# Shaping a nanobody interface on a DUF2325 protein

The nanobody covered a patch of strands, loops and flanking helices on a DUF2325 domain-containing protein from Rhodospirillales. Hydrophobic side chains lay along the strands, with polar and charged groups around them. All structures and binding outcomes were predicted by a model, not measured in the laboratory.

Target sequence: MQPPLDSFAATGPDLSGRLILYVGGRHQHVSHLRRIVEAHNGAFVHHDGGVEQSLSKLSAQLERADAVLFPVGCVSHAAQDRVKSLCRRLDKPFRPLRSTGIAAIIAALDSVTARTSSAI

Starting nanobody: QVQLQESGGGLVQAGGSLRLSCAASGFIDSIIRTGWYRQAPGKEREFVAAIIRGGAANYADSVKGRFTISRDNAKNTVYLQMNSLKPEDTAVYYCAALIYRDGDNNAYWGQGTQVTVSS

Numbering runs sequentially along each chain, without an antibody scheme. Each design was compared with the parent sequence, the best one up to that point.

## Tyr100Met

Tyr100Met, in the binder's CDR3 loop, was expected to reduce affinity greatly. The tyrosine had rested against target Arg34 and Val45 and hydrogen-bonded to the arginine. Methionine lacks both ring and hydroxyl, but the complex could not be modelled reliably, leaving the cause uncertain.

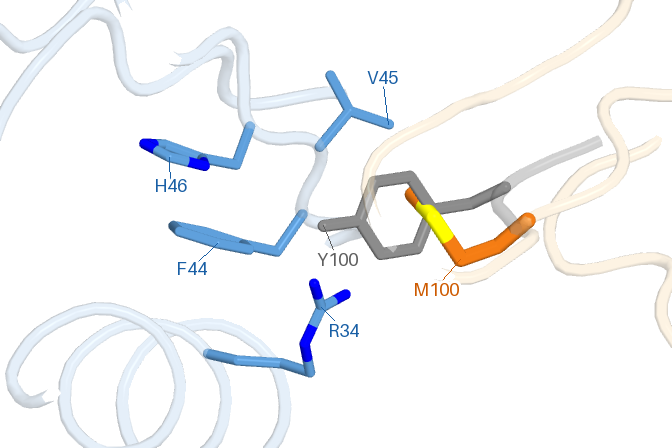
Tyr100Met is shown with the old side chain gray, the new one orange, and target Arg34, Phe44, Val45 and His46 blue. Here and below, any dashes link polar atoms that lie close in one sampled model; some don't hold up in repeat predictions, and the text doesn't count them.

## Asn105His

The CDR3 change Asn105His made binding more likely, by the model, and was carried forward. Asparagine had touched target Val45 and Gln61 and hydrogen-bonded to Arg64. Histidine instead lay against target Phe44 and Val45, bonding to Arg34 and the Phe44 backbone. Its polar ring may have suited this exposed strand.

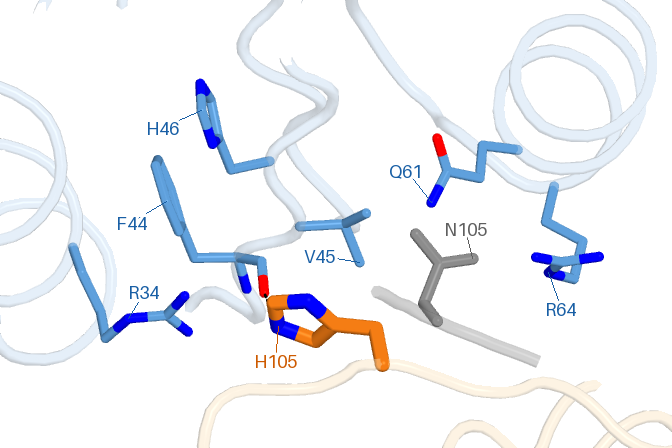
Asn105His is shown with target Arg34, Phe44, Val45, Gln61 and Arg64.

## Tyr100His

Tyr100His left predicted affinity about the same and was not kept. Both rings leaned on target Arg34, and histidine added a hydrogen bond to it without evident benefit.

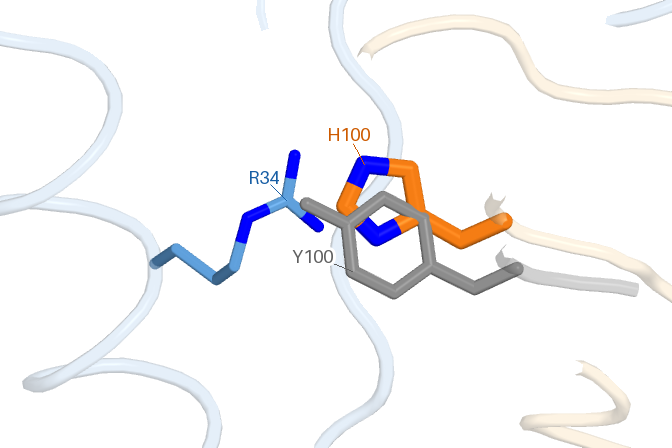
Tyr100His appears beside target Arg34.

## Leu98Asp

Leu98Asp, in CDR3, was expected to enhance affinity and joined His105 in the parent sequence. Leucine's hydrophobic contacts with target Leu19 and Val45 gave way to a salt bridge with target Arg64. Binder Arg33 now bonded to that arginine's backbone, bringing two positive charges close, which the aspartate may have helped offset.

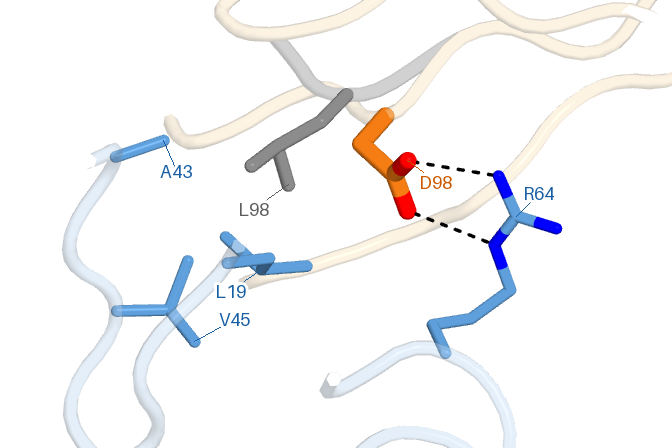
Leu98Asp is shown among target Leu19, Ala43, Val45 and Arg64.

## Ala56Leu + Ala96Gln + Tyr100Gln

With Ala56Leu + Ala96Gln + Tyr100Gln, the nanobody was far less likely to bind, by the model. In the parent sequence, CDR2's Ala56 sat against target Ser16 and Asn41, Ala96 grazed target Arg64, and Tyr100 met target Val45 and the His46 backbone. No dependable complex emerged, so crowding at either alanine could not be separated from loss of the tyrosine.

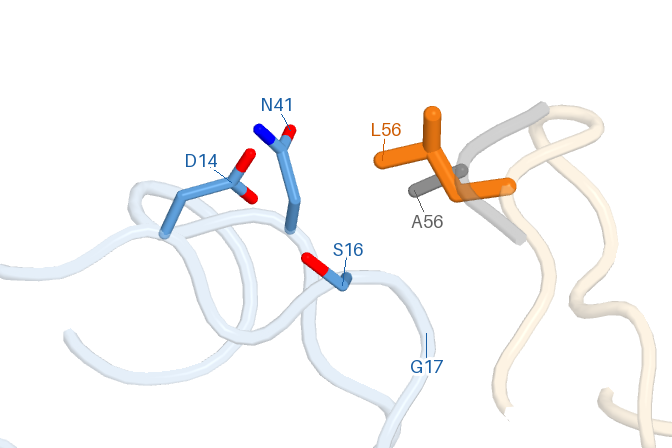
Ala56Leu appears with target Asp14, Ser16, Gly17 and Asn41.

## Asp98Thr

Asp98Thr was expected to reduce affinity. Threonine touched target Leu19 but surrendered the salt bridge to target Arg64, suggesting that charge was worth more here than packing.

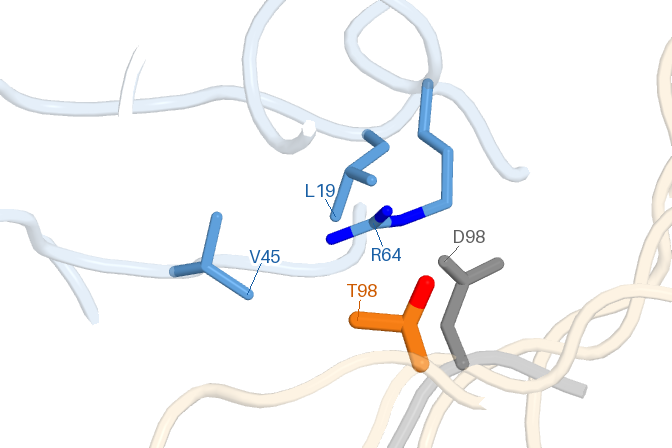
Asp98Thr is shown with target Leu19, Val45 and Arg64.

## Asp98Lys

Reversing the charge with Asp98Lys made binding far less likely, by the model. No reliable placement was found, but lysine would presumably repel target Arg64, which aspartate had attracted. This fitted the order at this position: acidic first, neutral next, basic last.

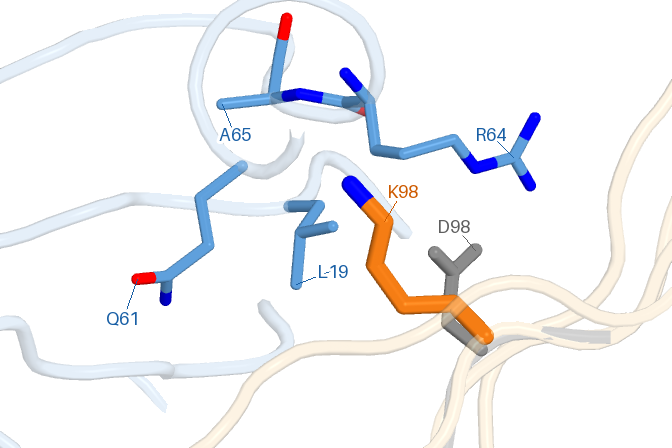
Asp98Lys is overlaid on the parent's pose near target Leu19, Gln61 and Arg64.

## Ile32Phe + Arg33Trp + His105Tyr

A large reduction in affinity was expected from Ile32Phe + Arg33Trp + His105Tyr. In CDR1, Ile32 had only brushed the target, whereas Arg33 lay on target Leu19 and paired with Asp66. Binder His105 by then rested on target Val45, Gln61 and Arg64. The lost salt bridge or the added bulk could have been responsible, but the model gave no trustworthy complex.

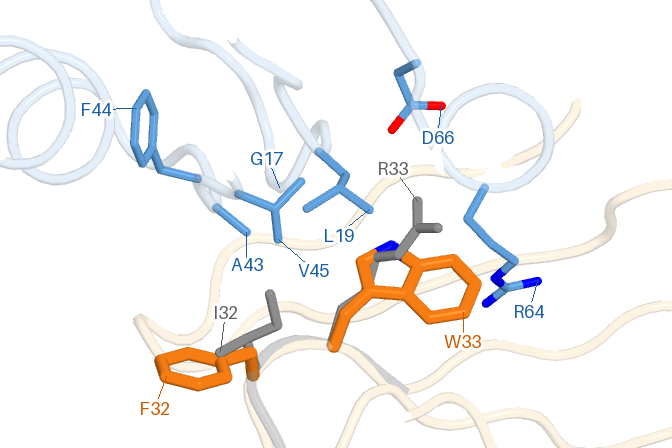
Ile32Phe + Arg33Trp is overlaid on the parent's pose near target Leu19, Ala43, Arg64 and Asp66.

## Arg33Leu + Asn58Ser + His105Gln

The design Arg33Leu + Asn58Ser + His105Gln was much less likely to bind, by the model, and could not be placed with confidence. Leucine could not replace arginine's pairing with target Asp66. However, the bond from CDR2's Asn58 to the target Ser16 backbone and the packing of binder His105 were also at stake.

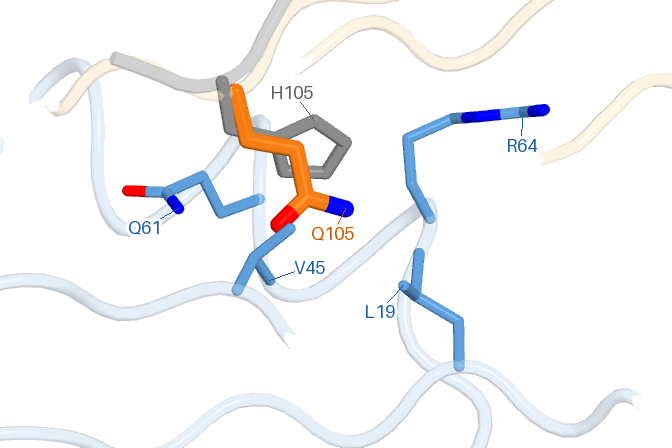
His105Gln is overlaid on the parent's pose beside target Val45, Gln61 and Arg64.

## Ile52Leu + Tyr100Ile + Asn106His

Ile52Leu + Tyr100Ile + Asn106His left expected affinity essentially unchanged and was not retained. In CDR2, Leu52 kept target Gly17 and Gly42 but lost Asn41. Binder Ile100 only skimmed the surface, and His106 lost asparagine's hydrogen bond to target Lys57. New salt bridges, from framework Glu44 and Arg45 to target Arg89 and Glu63 respectively, may have compensated. A ring at position 100 was thus dispensable in this setting.

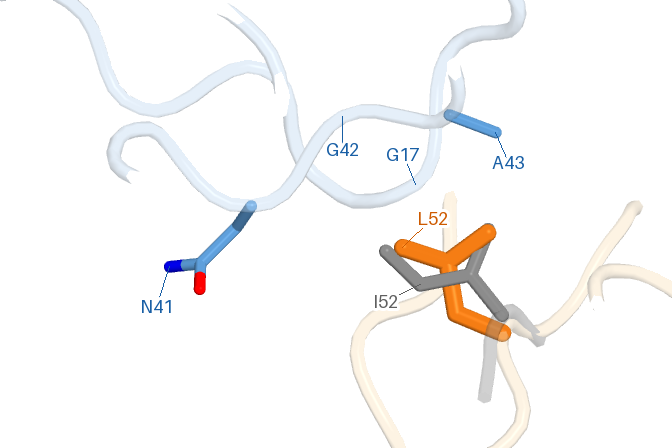
Ile52Leu appears with target Gly17, Asn41 and Gly42.

## Ile52Leu + Ala56Ser + Ala57Pro

Together, the CDR2 changes Ile52Leu + Ala56Ser + Ala57Pro were expected to reduce affinity. Leucine preserved isoleucine's contacts, but serine lost alanine's packing on target Ser16 and scarcely reached Asn41. Proline made no lasting contact, and binder Asn58 lost a bond to the target Ser16 backbone. Either serine's polarity or proline's rigidity might have loosened this edge.

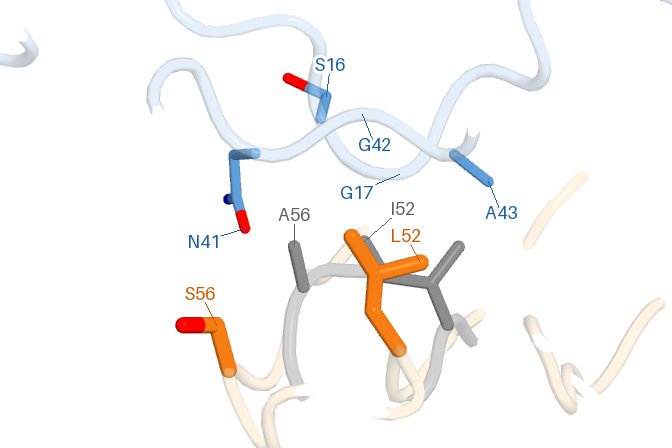
Ile52Leu + Ala56Ser is shown with target Ser16, Gly17, Asn41 and Gly42.

## Ile52Leu + Ala57Pro + Gly103Asp

By the model, Ile52Leu + Ala57Pro + Gly103Asp was less likely to bind. In CDR3, Asp103 kept glycine's backbone hydrogen bond to target Gln53, but Leu52 lost target Asn41 and the unchanged Ala56 lost target Ser16. Both designs containing Pro57 therefore lost packing on that serine, although proline was never tested alone.

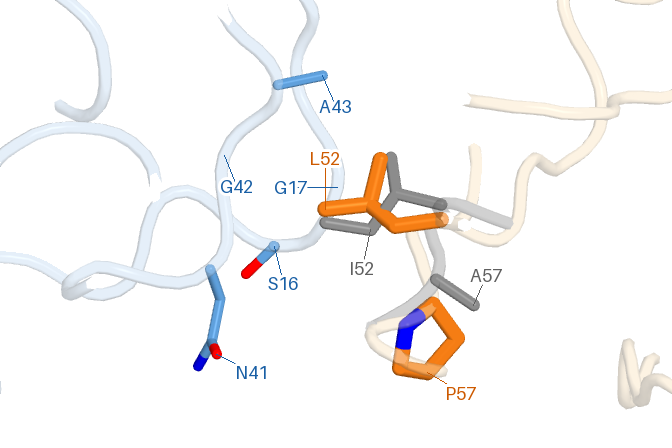
Ile52Leu + Ala57Pro appears beside target Ser16, Gly17, Asn41 and Gly42.

## Arg33Lys + Gly103Leu + Asn106Asp

Arg33Lys + Gly103Leu + Asn106Asp was expected to reduce affinity sharply. Lysine retained the salt bridge to target Asp66, but not arginine's contacts with target Leu19 and the Arg64 backbone. The CDR3 changes removed hydrogen bonds to target Gln53 and Lys57. Conserving the charge at position 33 was not enough in this combination.

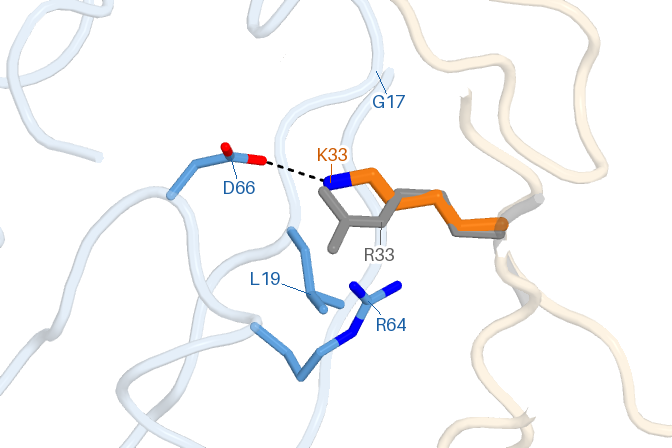
Arg33Lys is shown with target Gly17, Leu19, Arg64 and Asp66.

## His105Met

His105Met made the nanobody less likely to bind, by the model. Methionine kept histidine's contacts with target Val45, Gln61 and Arg64 and added Leu19, so the contacts did not explain the decline. A polar side chain may simply have suited these partly polar surroundings better.

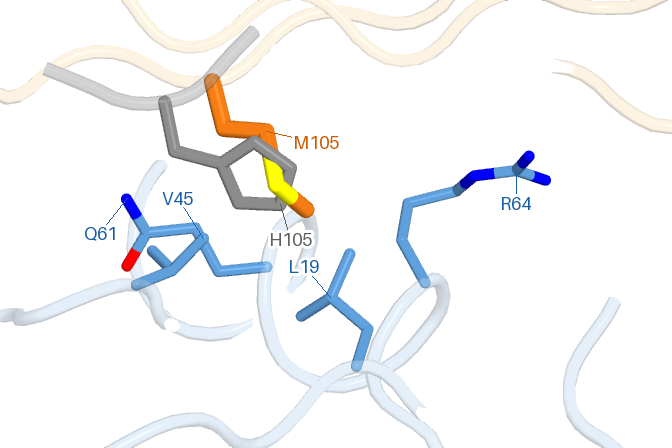
His105Met appears among target Leu19, Val45, Gln61 and Arg64.

## Asp104Asn

Predicted affinity held roughly steady with Asp104Asn, a CDR3 change that was not kept. The salt bridge to target Lys57 disappeared, leaving a glancing contact with target Gln53. That bridge apparently contributed little, as is common where water competes for the charges.

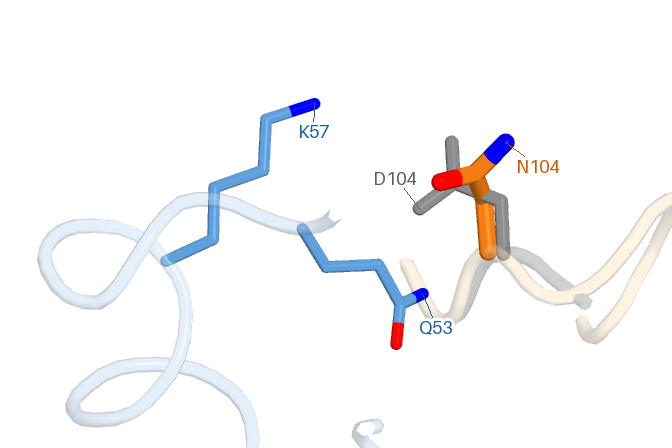
Asp104Asn is shown with target Gln53 and Lys57.

## Gly54Ser + Ile99Thr + His105Asn

Gly54Ser + Ile99Thr + His105Asn was expected to enhance affinity and became the parent sequence. In CDR2, Ser54 hydrogen-bonded to target Asn41, where glycine had made no stable contact. Position 99 had no lasting partner before or after. The restored Asn105 touched target Val45, bonded to the target His46 backbone and used its own backbone to bond target Lys57. Because histidine had earlier outperformed asparagine, and three changes came together, the reversal could not be assumed helpful.

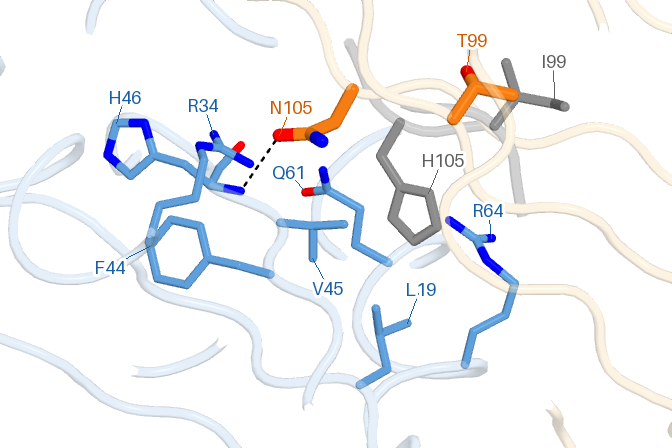
Ile99Thr + His105Asn appears with target Arg34, Phe44, Val45, His46 and Arg64.

## Ala57Lys

Reduced affinity was expected from Ala57Lys. Both side chains merely brushed target Ser16, but binder Ser54 lost its bond to target Asn41, while binder Ile32 and Asp98 lost packing on target Ala43 and Leu19 respectively. The effect was probably indirect.

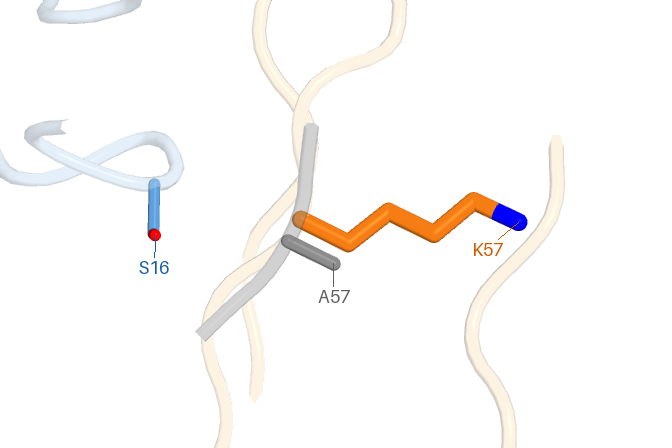
Ala57Lys is shown beside target Ser16.

## What the predictions favored

The best design carried Gly54Ser + Leu98Asp + Ile99Thr, with position 105 back at asparagine. By the model, it was far more likely to bind than the starting nanobody, and its interface was predicted with confidence.

Final sequence: QVQLQESGGGLVQAGGSLRLSCAASGFIDSIIRTGWYRQAPGKEREFVAAIIRSGAANYADSVKGRFTISRDNAKNTVYLQMNSLKPEDTAVYYCAADTYRDGDNNAYWGQGTQVTVSS

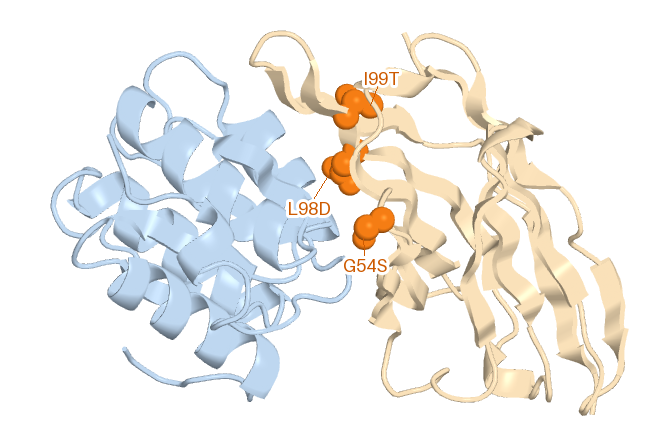
The whole complex is shown with the target pale blue, the binder pale orange, and side chains differing from the start as orange spheres.

The predictions favored two charged anchors on the binder: aspartate at 98, facing target Arg64, and arginine at 33, lying across target Leu19 and Ala43 to reach Asp66. Single changes supported the first, whereas the second was only replaced in combinations. Framework Tyr37 and Trp109 also pressed against target Arg64, and framework Arg45 paired with target Glu63.

Against the target loops bearing Ser16 and Asn41, the preferred CDR2 combined hydrophobic Ile52, small Ala56 and Ala57, and hydrogen-bonding Ser54 and Asn58. In CDR3, the model favored polar asparagine or histidine at 105, over target Val45, and accepted tyrosine or histidine at 100, beside target Arg34. It disfavored lysine at binder positions 98 and 57, neutral residues at 98, methionine at 100 or 105, and combinations that removed Arg33 or introduced Pro57.